Designing a minibinder against RimM

A leucine on a strand of the target, ribosome maturation factor RimM from Acidobacteriota, lies against both a helix and a strand of the 82-residue starting minibinder. All structures and outcomes here come from computation, and none has been measured.

Target sequence: MHPHHSGRGRDEAEKAPHAGNPGVVPGDSFVGVTLARILRPRGRRGEVAAEILTDFPQRLTTLREAYLWDGTNPPRRVSVRACWLHQQQAIFHFEGSESIDDAARLRGLQVQIPLAERIPLPPGRYYVTDLTGCEVWEHGASQPGPSTSTSTRKSVSGTPLLVIDTPQGELLVPLAEEICPRIDIAERRIEVALPEGLRELNRER

Starting binder: MYRRFRSLREVLEVLEELARFAFRLFRRRGLRELEVYPYKEMGGRFYLLEALVRENPDGSETVRARAREVPYNDEEVVPRFR

Predicted structure:
């Protein structure tokens, strides 16, 4: 789709005002990932407080470059002088932001990186945005038995759910090895093997 | 026809049923409790949905579901449940 629509799914009259500096515009192939949203100035030297929008907050502290995006205009590339974490927020000091007035102009902007710069994930873990938009296909009739990768646990991390949009409505399906035996992000395909009774749970009463 | 969810209450009802179903399906792992976490957008807001299923000492099950509004997390990571 169009490179300047990195904020898909949101059409935001409420987004922050434009940055006011028509600076460096990324090329047509830029696809941004939002790591933080600037909330307000912090201090007197141009720093800002931002809400953290990533499962990897520590990576923010080593960020040297970012793209500030207002939701409508092309993102602006900026250097990050410093970033640290404070009380579940990130504090950024961007190059060129030296005063409270400078910081105030940044309110509401999203702090983005290129998609290619996301932290790589180990097998069995997925970015939710990569799962979104995959085609869902019925796996064969037979299922792997209990001998598939199992472990004994005293307590359990949660089971994520897929929301599958079908012509008949929304189908909620656990993202579990026995139910989603194949996930191919490169091919944009998820194969599901729906256990007996699952469809009935999702039907209108 | 599957549901088109119109309210959080409607989603949470289905989530409780699904959580109980998943708990029973995965009992072979020796679980005494299971949490289920879907992410749902409704009305321009984003919700973390949580359901906990716990087996009580007397063999009965307790199921509780809730929703908490959260910021949209563009780098949210989930595991495939084993």
């Amino acid at each position: 789709m169009h490179p300047h629509h990195s904020g898909r799914g949101r059409d935001e009259a409420e987004k922050a005002p434009h940055a006011g500096n028509p600076g460096v515009v990324p090329g047509d192939s830029f696809v941004g990932v939002t790591l933080a949203r600037i909330l307000r100035p912090r201090g007197r030297r141009g720093e800002v407080a931002a809400e953290i929008l990533t499962d990897f907050p520590q990576r923010l502290t080593t960020l040297r470059e970012a793209y500030l995006w207002d939701g409508t205009n092309p993102p602006r590339r900026v250097s990050v002088r410093a970033c640290w974490l404070h009380q579940q927020q990130a504090i950024f000091h961007f190059e060129g932001s030296e005063s409270i007035d400078d910081a105030a102009r940044l309110r509401g902007l999203q702090v983005q990186i290129p998609l290619a710069e996301r932290i790589p994930l180990p097998p069995g873990r997925y970015y939710v945005t990569d799962l979104t938009g995959c085609e869902v296909w019925e796996h064969g009739a037979s299922q792997p038995g209990p001998s598939t990768s199992t472990s004994t646990r005293k307590s359990v991390s949660g089971t994520p759910l897929l929301v599958i949009d079908t012509p008949q409505g929304e189908l909620l399906v656990p993202l579990a090895e026995e139910i989603c035996p194949r996930i191919d992000i490169a091919e944009r395909r998820i194969e599901v093997a729906l256990p007996e009774g699952l469809r009935e749970l999702n039907r209108e009463r | 026809m599957y549901r088109r969810f119109r309210s959080l209450r409607e989603v949470l009802e289905v989530l409780e049923e699904l959580a109980r179903f998943a708990f029973r399906l995965f009992r072979r792992r020796g679980l005494r409790e299971l949490e289920v976490y879907p992410y749902k957008e409704m009305g321009g807001r984003f919700y973390l949905l949580e359901a906990l299923v716990r087996e009580n000492p007397d063999g009965s099950e307790t199921v509780r579901a809730r929703a908490r509004e959260v910021p949209y997390n563009d780098e949210e990571v989930v595991p495939r449940f084993r």

That leucine is target L161. Each mutant alters the working design, the best binder so far, and is compared with it.

1. What follows from L31->D, E76->V and V78->Y? Binder L31 has no steady contact, loop residue E76 touches target V128, and strand residue V78 rests against target V128 and P160. Predicted affinity falls sharply. No reliable pose emerges; tyrosine may be too large at 78, though no change is isolated.

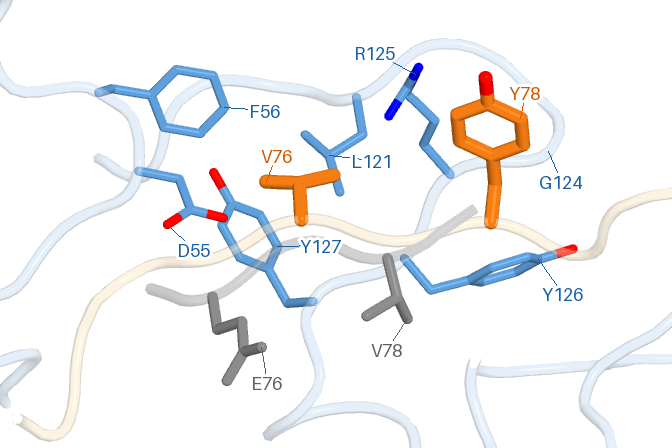
E76->V and V78->Y, overlaid on the earlier pose near target R125, Y126 and Y127, with old side chains gray, new ones orange and target residues blue. Each close-up shows one of several predicted models, with close polar atoms joined by dashes; the text counts only contacts that most of the models share.

2. Binder helix residue E17 touches target L201 and forms a salt bridge with R205, while binder L31 and L34 make little contact. How do E17->D, L31->S and L34->V fare? The mutant is computed to be unfavorable. D17 still meets target L201 but loses the bridge, probably because aspartate is shorter.

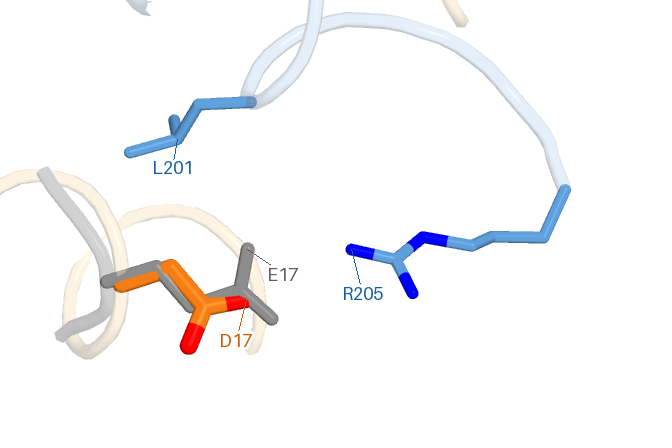
E17->D beside target L201 and R205.

3. What if E17->Y replaces that same bridging glutamate and V78->I replaces the valine against target V128 and P160? Predicted affinity falls steeply. The binder cannot be placed with confidence, so contacts offer no explanation; lost charge and crowding are both possible.

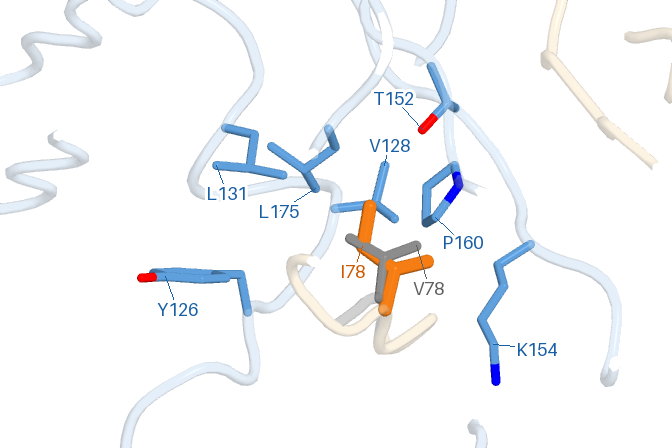
V78->I near target Y126, V128 and P160.

4. Binder E35 pairs with the backbone of target T159, binder D74 hydrogen-bonds to target T34 and L53, and binder E76 meets target V128. What do E35->A, D74->P and E76->R do? Predicted affinity rises, and this becomes the working design. A35 adds a backbone bond to target S157, P74 lies against target T34 and L53, and R76 keeps the earlier contacts. Longer strand pairing or a stiffer loop may help.

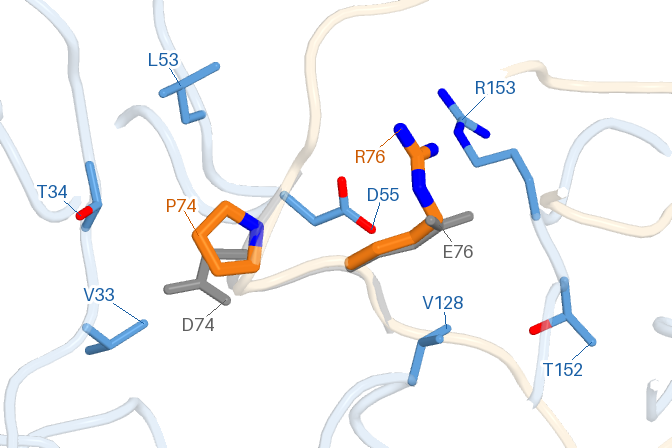
D74->P and E76->R with target T34, L53 and V128.

5. How does the design respond to N73->S, V77->E and V78->E? Binder N73 hydrogen-bonds to target D55, while the two strand valines cover target residues including F56, L121, Y127 and V128. The mutant is computed to be strongly unfavorable. It has no dependable pose, plausibly because burying two carboxylates on a nonpolar surface is costly.

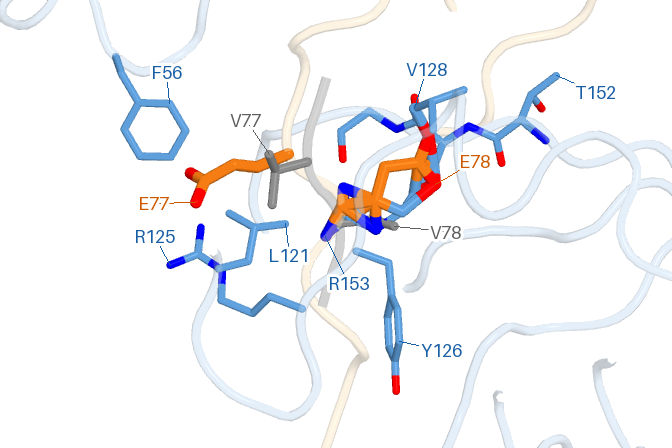
V77->E and V78->E among target F56, L121, Y126 and V128.

6. On the binder's strands, V36 touches target T159 and L161, Y39 touches target T152, and P79 touches target P160. What comes of V36->T, Y39->Q and P79->E? Predicted affinity falls. E79 gains a salt bridge to target R125, but the polar T36 and Q39 hardly reach the target, suggesting that lost packing outweighs it.

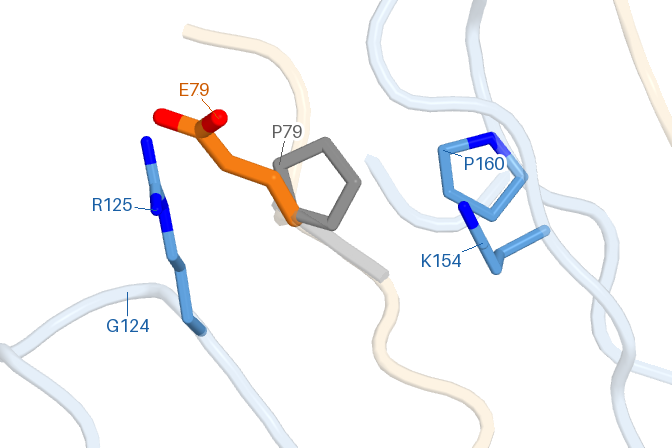
P79->E near target R125 and P160.

7. Binder loop residue R80 hydrogen-bonds to the backbone of target G124, C180 and P181, and binder Y39 meets target T152. What happens with Y39->L and R80->P? Predicted affinity falls a long way. L39 has no lasting contact, and P80 touches only target R125. Proline lacks both a backbone NH and arginine's reach, which likely explains the missing bonds.

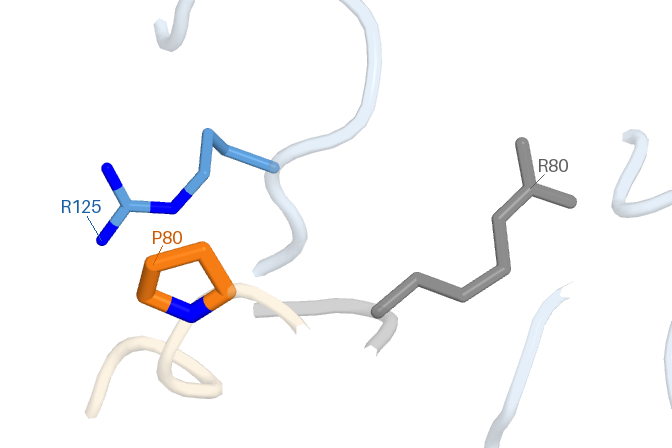
R80->P beside target R125, with the old binder overlaid on the new pose.

8. What about F21->V, K40->N and R80->F? Binder F21 covers target P195, G197, L198 and L201, binder K40 pairs with target E170, and R80 makes the bonds just described. This combination is computed to be unfavorable. V21 reaches only the leucines, N40 loses the salt bridge, and F80 keeps the bond to target G124 but not those to C180 and P181. Any of these losses could contribute.

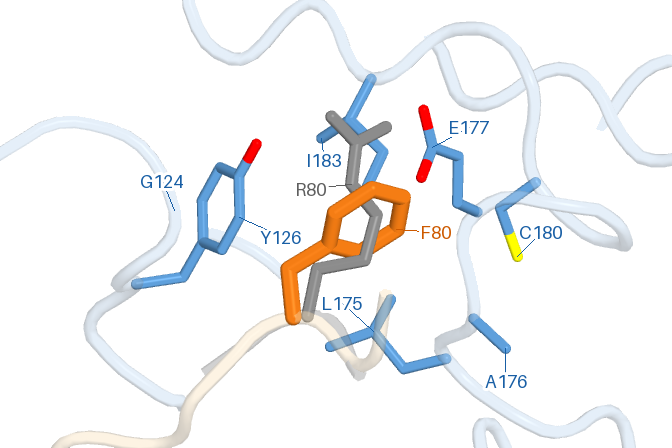
R80->F among target G124, Y126, L175 and I183.

9. Binder Y37 pairs with target T159 and L161, binder P74 touches target T34 and L53, and binder V78 sits against target V128 and P160. Where do Y37->F, P74->I and V78->L lead? Predicted affinity falls sharply. F37 keeps its pairing, I74 loses target T34, and L78 reaches target L131. Every mutant replacing V78 has fared badly, hinting at a tight fit, though each carries other changes.

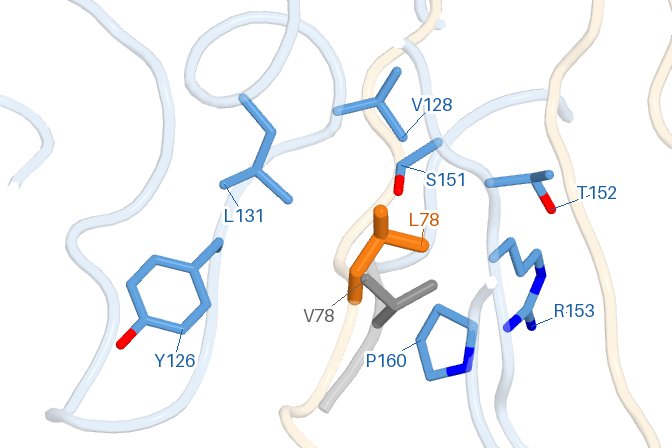
V78->L with target V128, L131 and P160.

10. What is the effect of A35->L and P74->D, where the alanine bonds to target S157 and T159 and the proline touches target T34 and L53? The pair is computed to be unfavorable. L35 loses the bond to target S157, and D74 regains its bond to target T34 but leaves L53. This suggests that alanine, proline or both contributed to mutant 4.

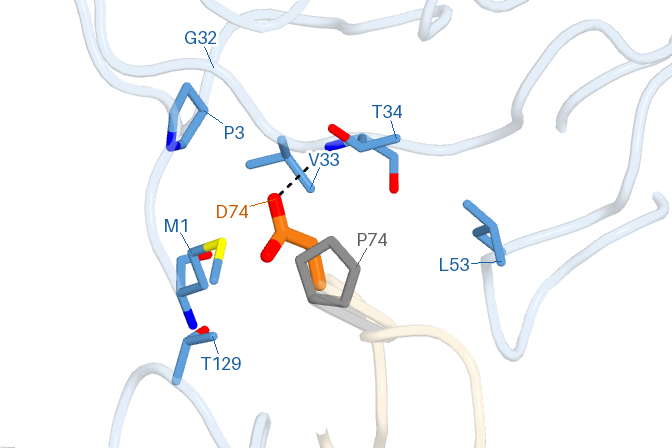
P74->D near target V33, T34 and L53.

11. Binder helix residues F21 and L25 share the patch around target P195, while binder F81 lies against target G158, T159 and A176. How do F21->W, L25->V and F81->S turn out? Predicted affinity falls steeply. W21 stays on the patch, but V25 loses contact, and S81 keeps its backbone bonds while leaving target G158 and T159. The smaller side chains probably bury too little surface.

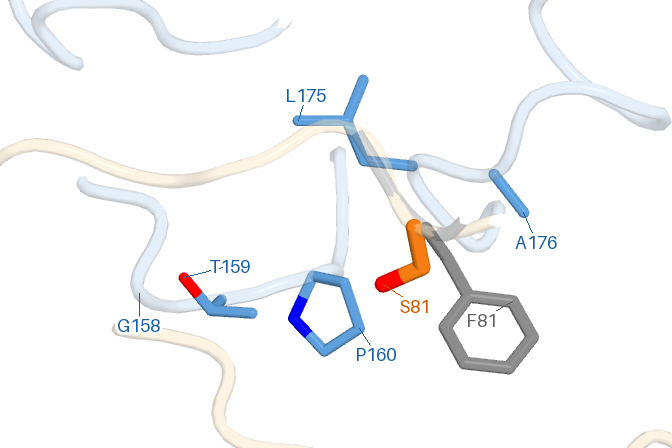
F81->S beside target G158, T159 and A176.

12. Binder R3 hydrogen-bonds to the backbone of target E170, L201, N202 and R203, and binder L25 touches target I179 and P195. What do R3->E and L25->W bring? The result is computed to be highly unfavorable. W25 keeps the same partners, whereas E3 only grazes the target. Glutamate's side chain cannot donate hydrogen bonds to carbonyls, making it the likelier cause.

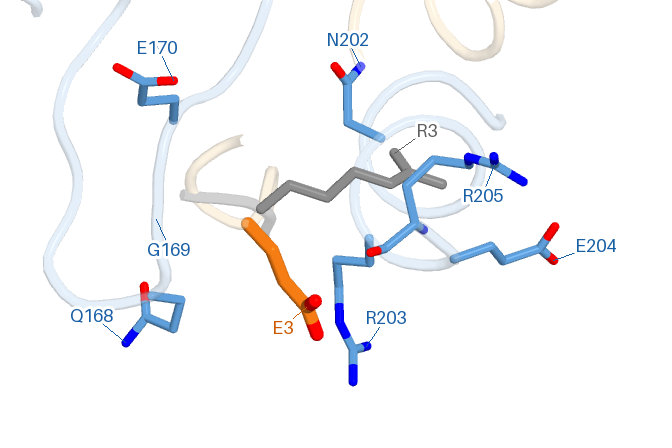
R3->E near target E170, N202 and R203.

13. What follows from the loop changes R4->P and E75->W? Binder R4 forms a salt bridge with target D165, and binder E75 hydrogen-bonds to target T54 and D55. Predicted affinity falls greatly. The binder shifts: P4 touches only target G169, W75 moves toward target V33 and T129, and the binder's first residues lose backbone bonds. Both loop anchors appear disturbed.

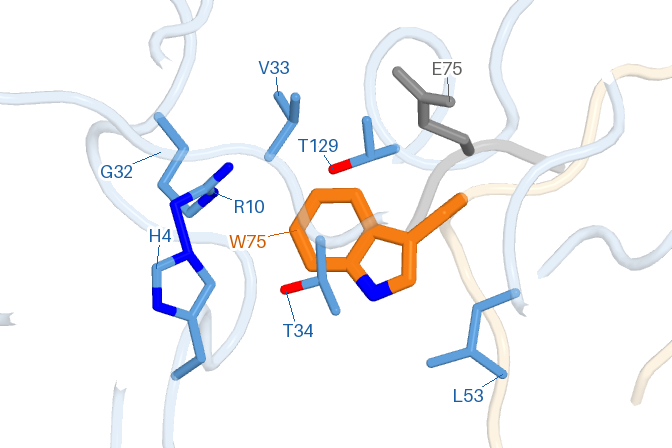
E75->W with target V33, T34, L53 and T129.

14. Binder V14 grazes target L172 and L201, binder L25 touches target I179 and P195, and binder Y39 meets target T152. How do V14->L, L25->Y and Y39->L fare? They are computed to be favorable and join the working design. L14 now rests against target L201 and N202, while Y25 and L39 keep their partners. Larger helix side chains may fill the interface better, and the presence of L39 here points to R80->P as the problem in mutant 7.

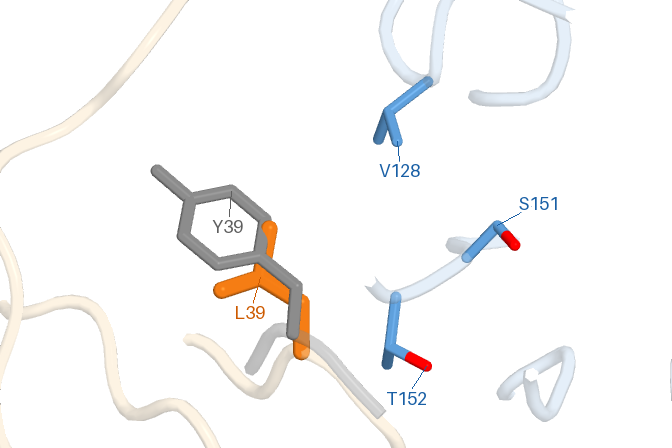
Y39->L near target V128, S151 and T152.

15. What happens with E75->D and R76->Y, where the glutamate bonds to target T54 and D55 and the arginine touches target V128 and the like-charged R153? Predicted affinity is essentially unchanged, so the working design stays. D75 preserves the hydrogen bonds and Y76 keeps the backbone bond to target V128, which may explain the tolerance.

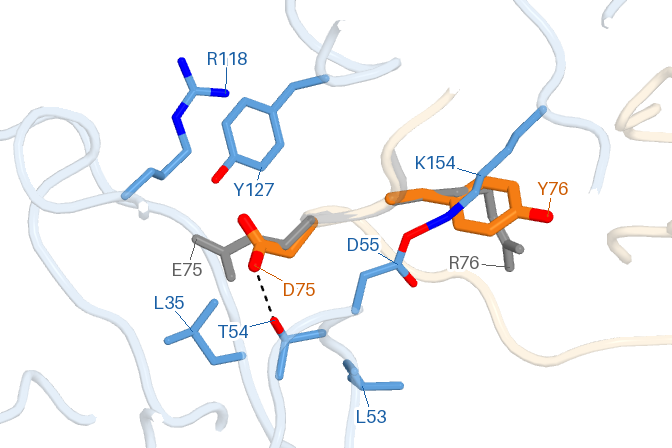
E75->D and R76->Y among target T54, D55, Y127 and K154.

16. Binder strand residue P38 touches target T152 and L161, and binder P79 now touches target K154. What do P38->V and P79->E do? Predicted affinity rises, and both are kept. V38 stays on target L161, joined by binder L15, and E79 forms a salt bridge with target R125. That bridge and valine's preference for strands may both help, which suggests that mutant 6 suffered from its other changes.

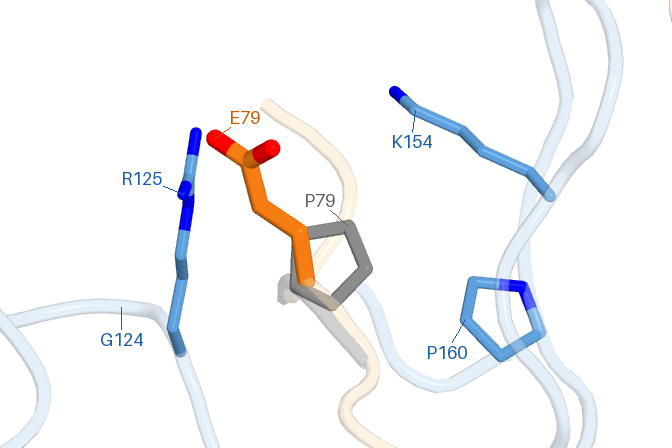
P79->E beside target R125 and K154.

Mutant 16 is the best design overall, with predicted affinity far above that of the start. It carries V14->L, L25->Y, E35->A, P38->V, Y39->L, D74->P, E76->R and P79->E.

Final binder: MYRRFRSLREVLELLEELARFAFRYFRRRGLRELAVYVLKEMGGRFYLLEALVRENPDGSETVRARAREVPYNPERVVERFR

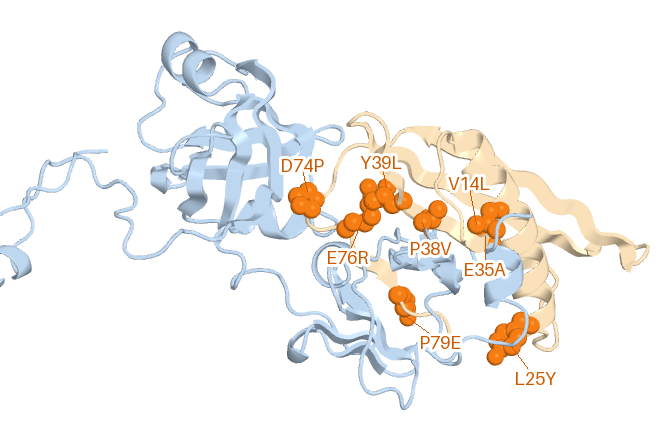
The final complex, with the target pale blue, the binder pale orange and side chains that differ from the start as orange spheres.

Because changes always came in groups, preferences at single positions are inferences. The predictions favor backbone pairing by two binder strands: residues 35 to 37 along target S157 to L161, and V78 against target Y126. They favor compact nonpolar side chains there, with alanine at binder position 35 and valine at 36, 38, 77 and 78. On the binder helix, they favor substantial side chains at L14, F21 and Y25 to cover target L172, I179, P195 and L201.

Elsewhere on the binder, the predictions favor arginines at 3 and 80 that reach the target backbone, proline at 74, either acidic residue at 75 and phenylalanine at 81, while 76 accepts arginine or tyrosine. Binder E17, K40 and E79 complement the charges of target R205, E170 and R125. The predictions argue against bulk at 78, charge at 77 and 78, an acid at 3, proline at 4 or 80, tryptophan at 75, and smaller side chains at 21, 25 or 81.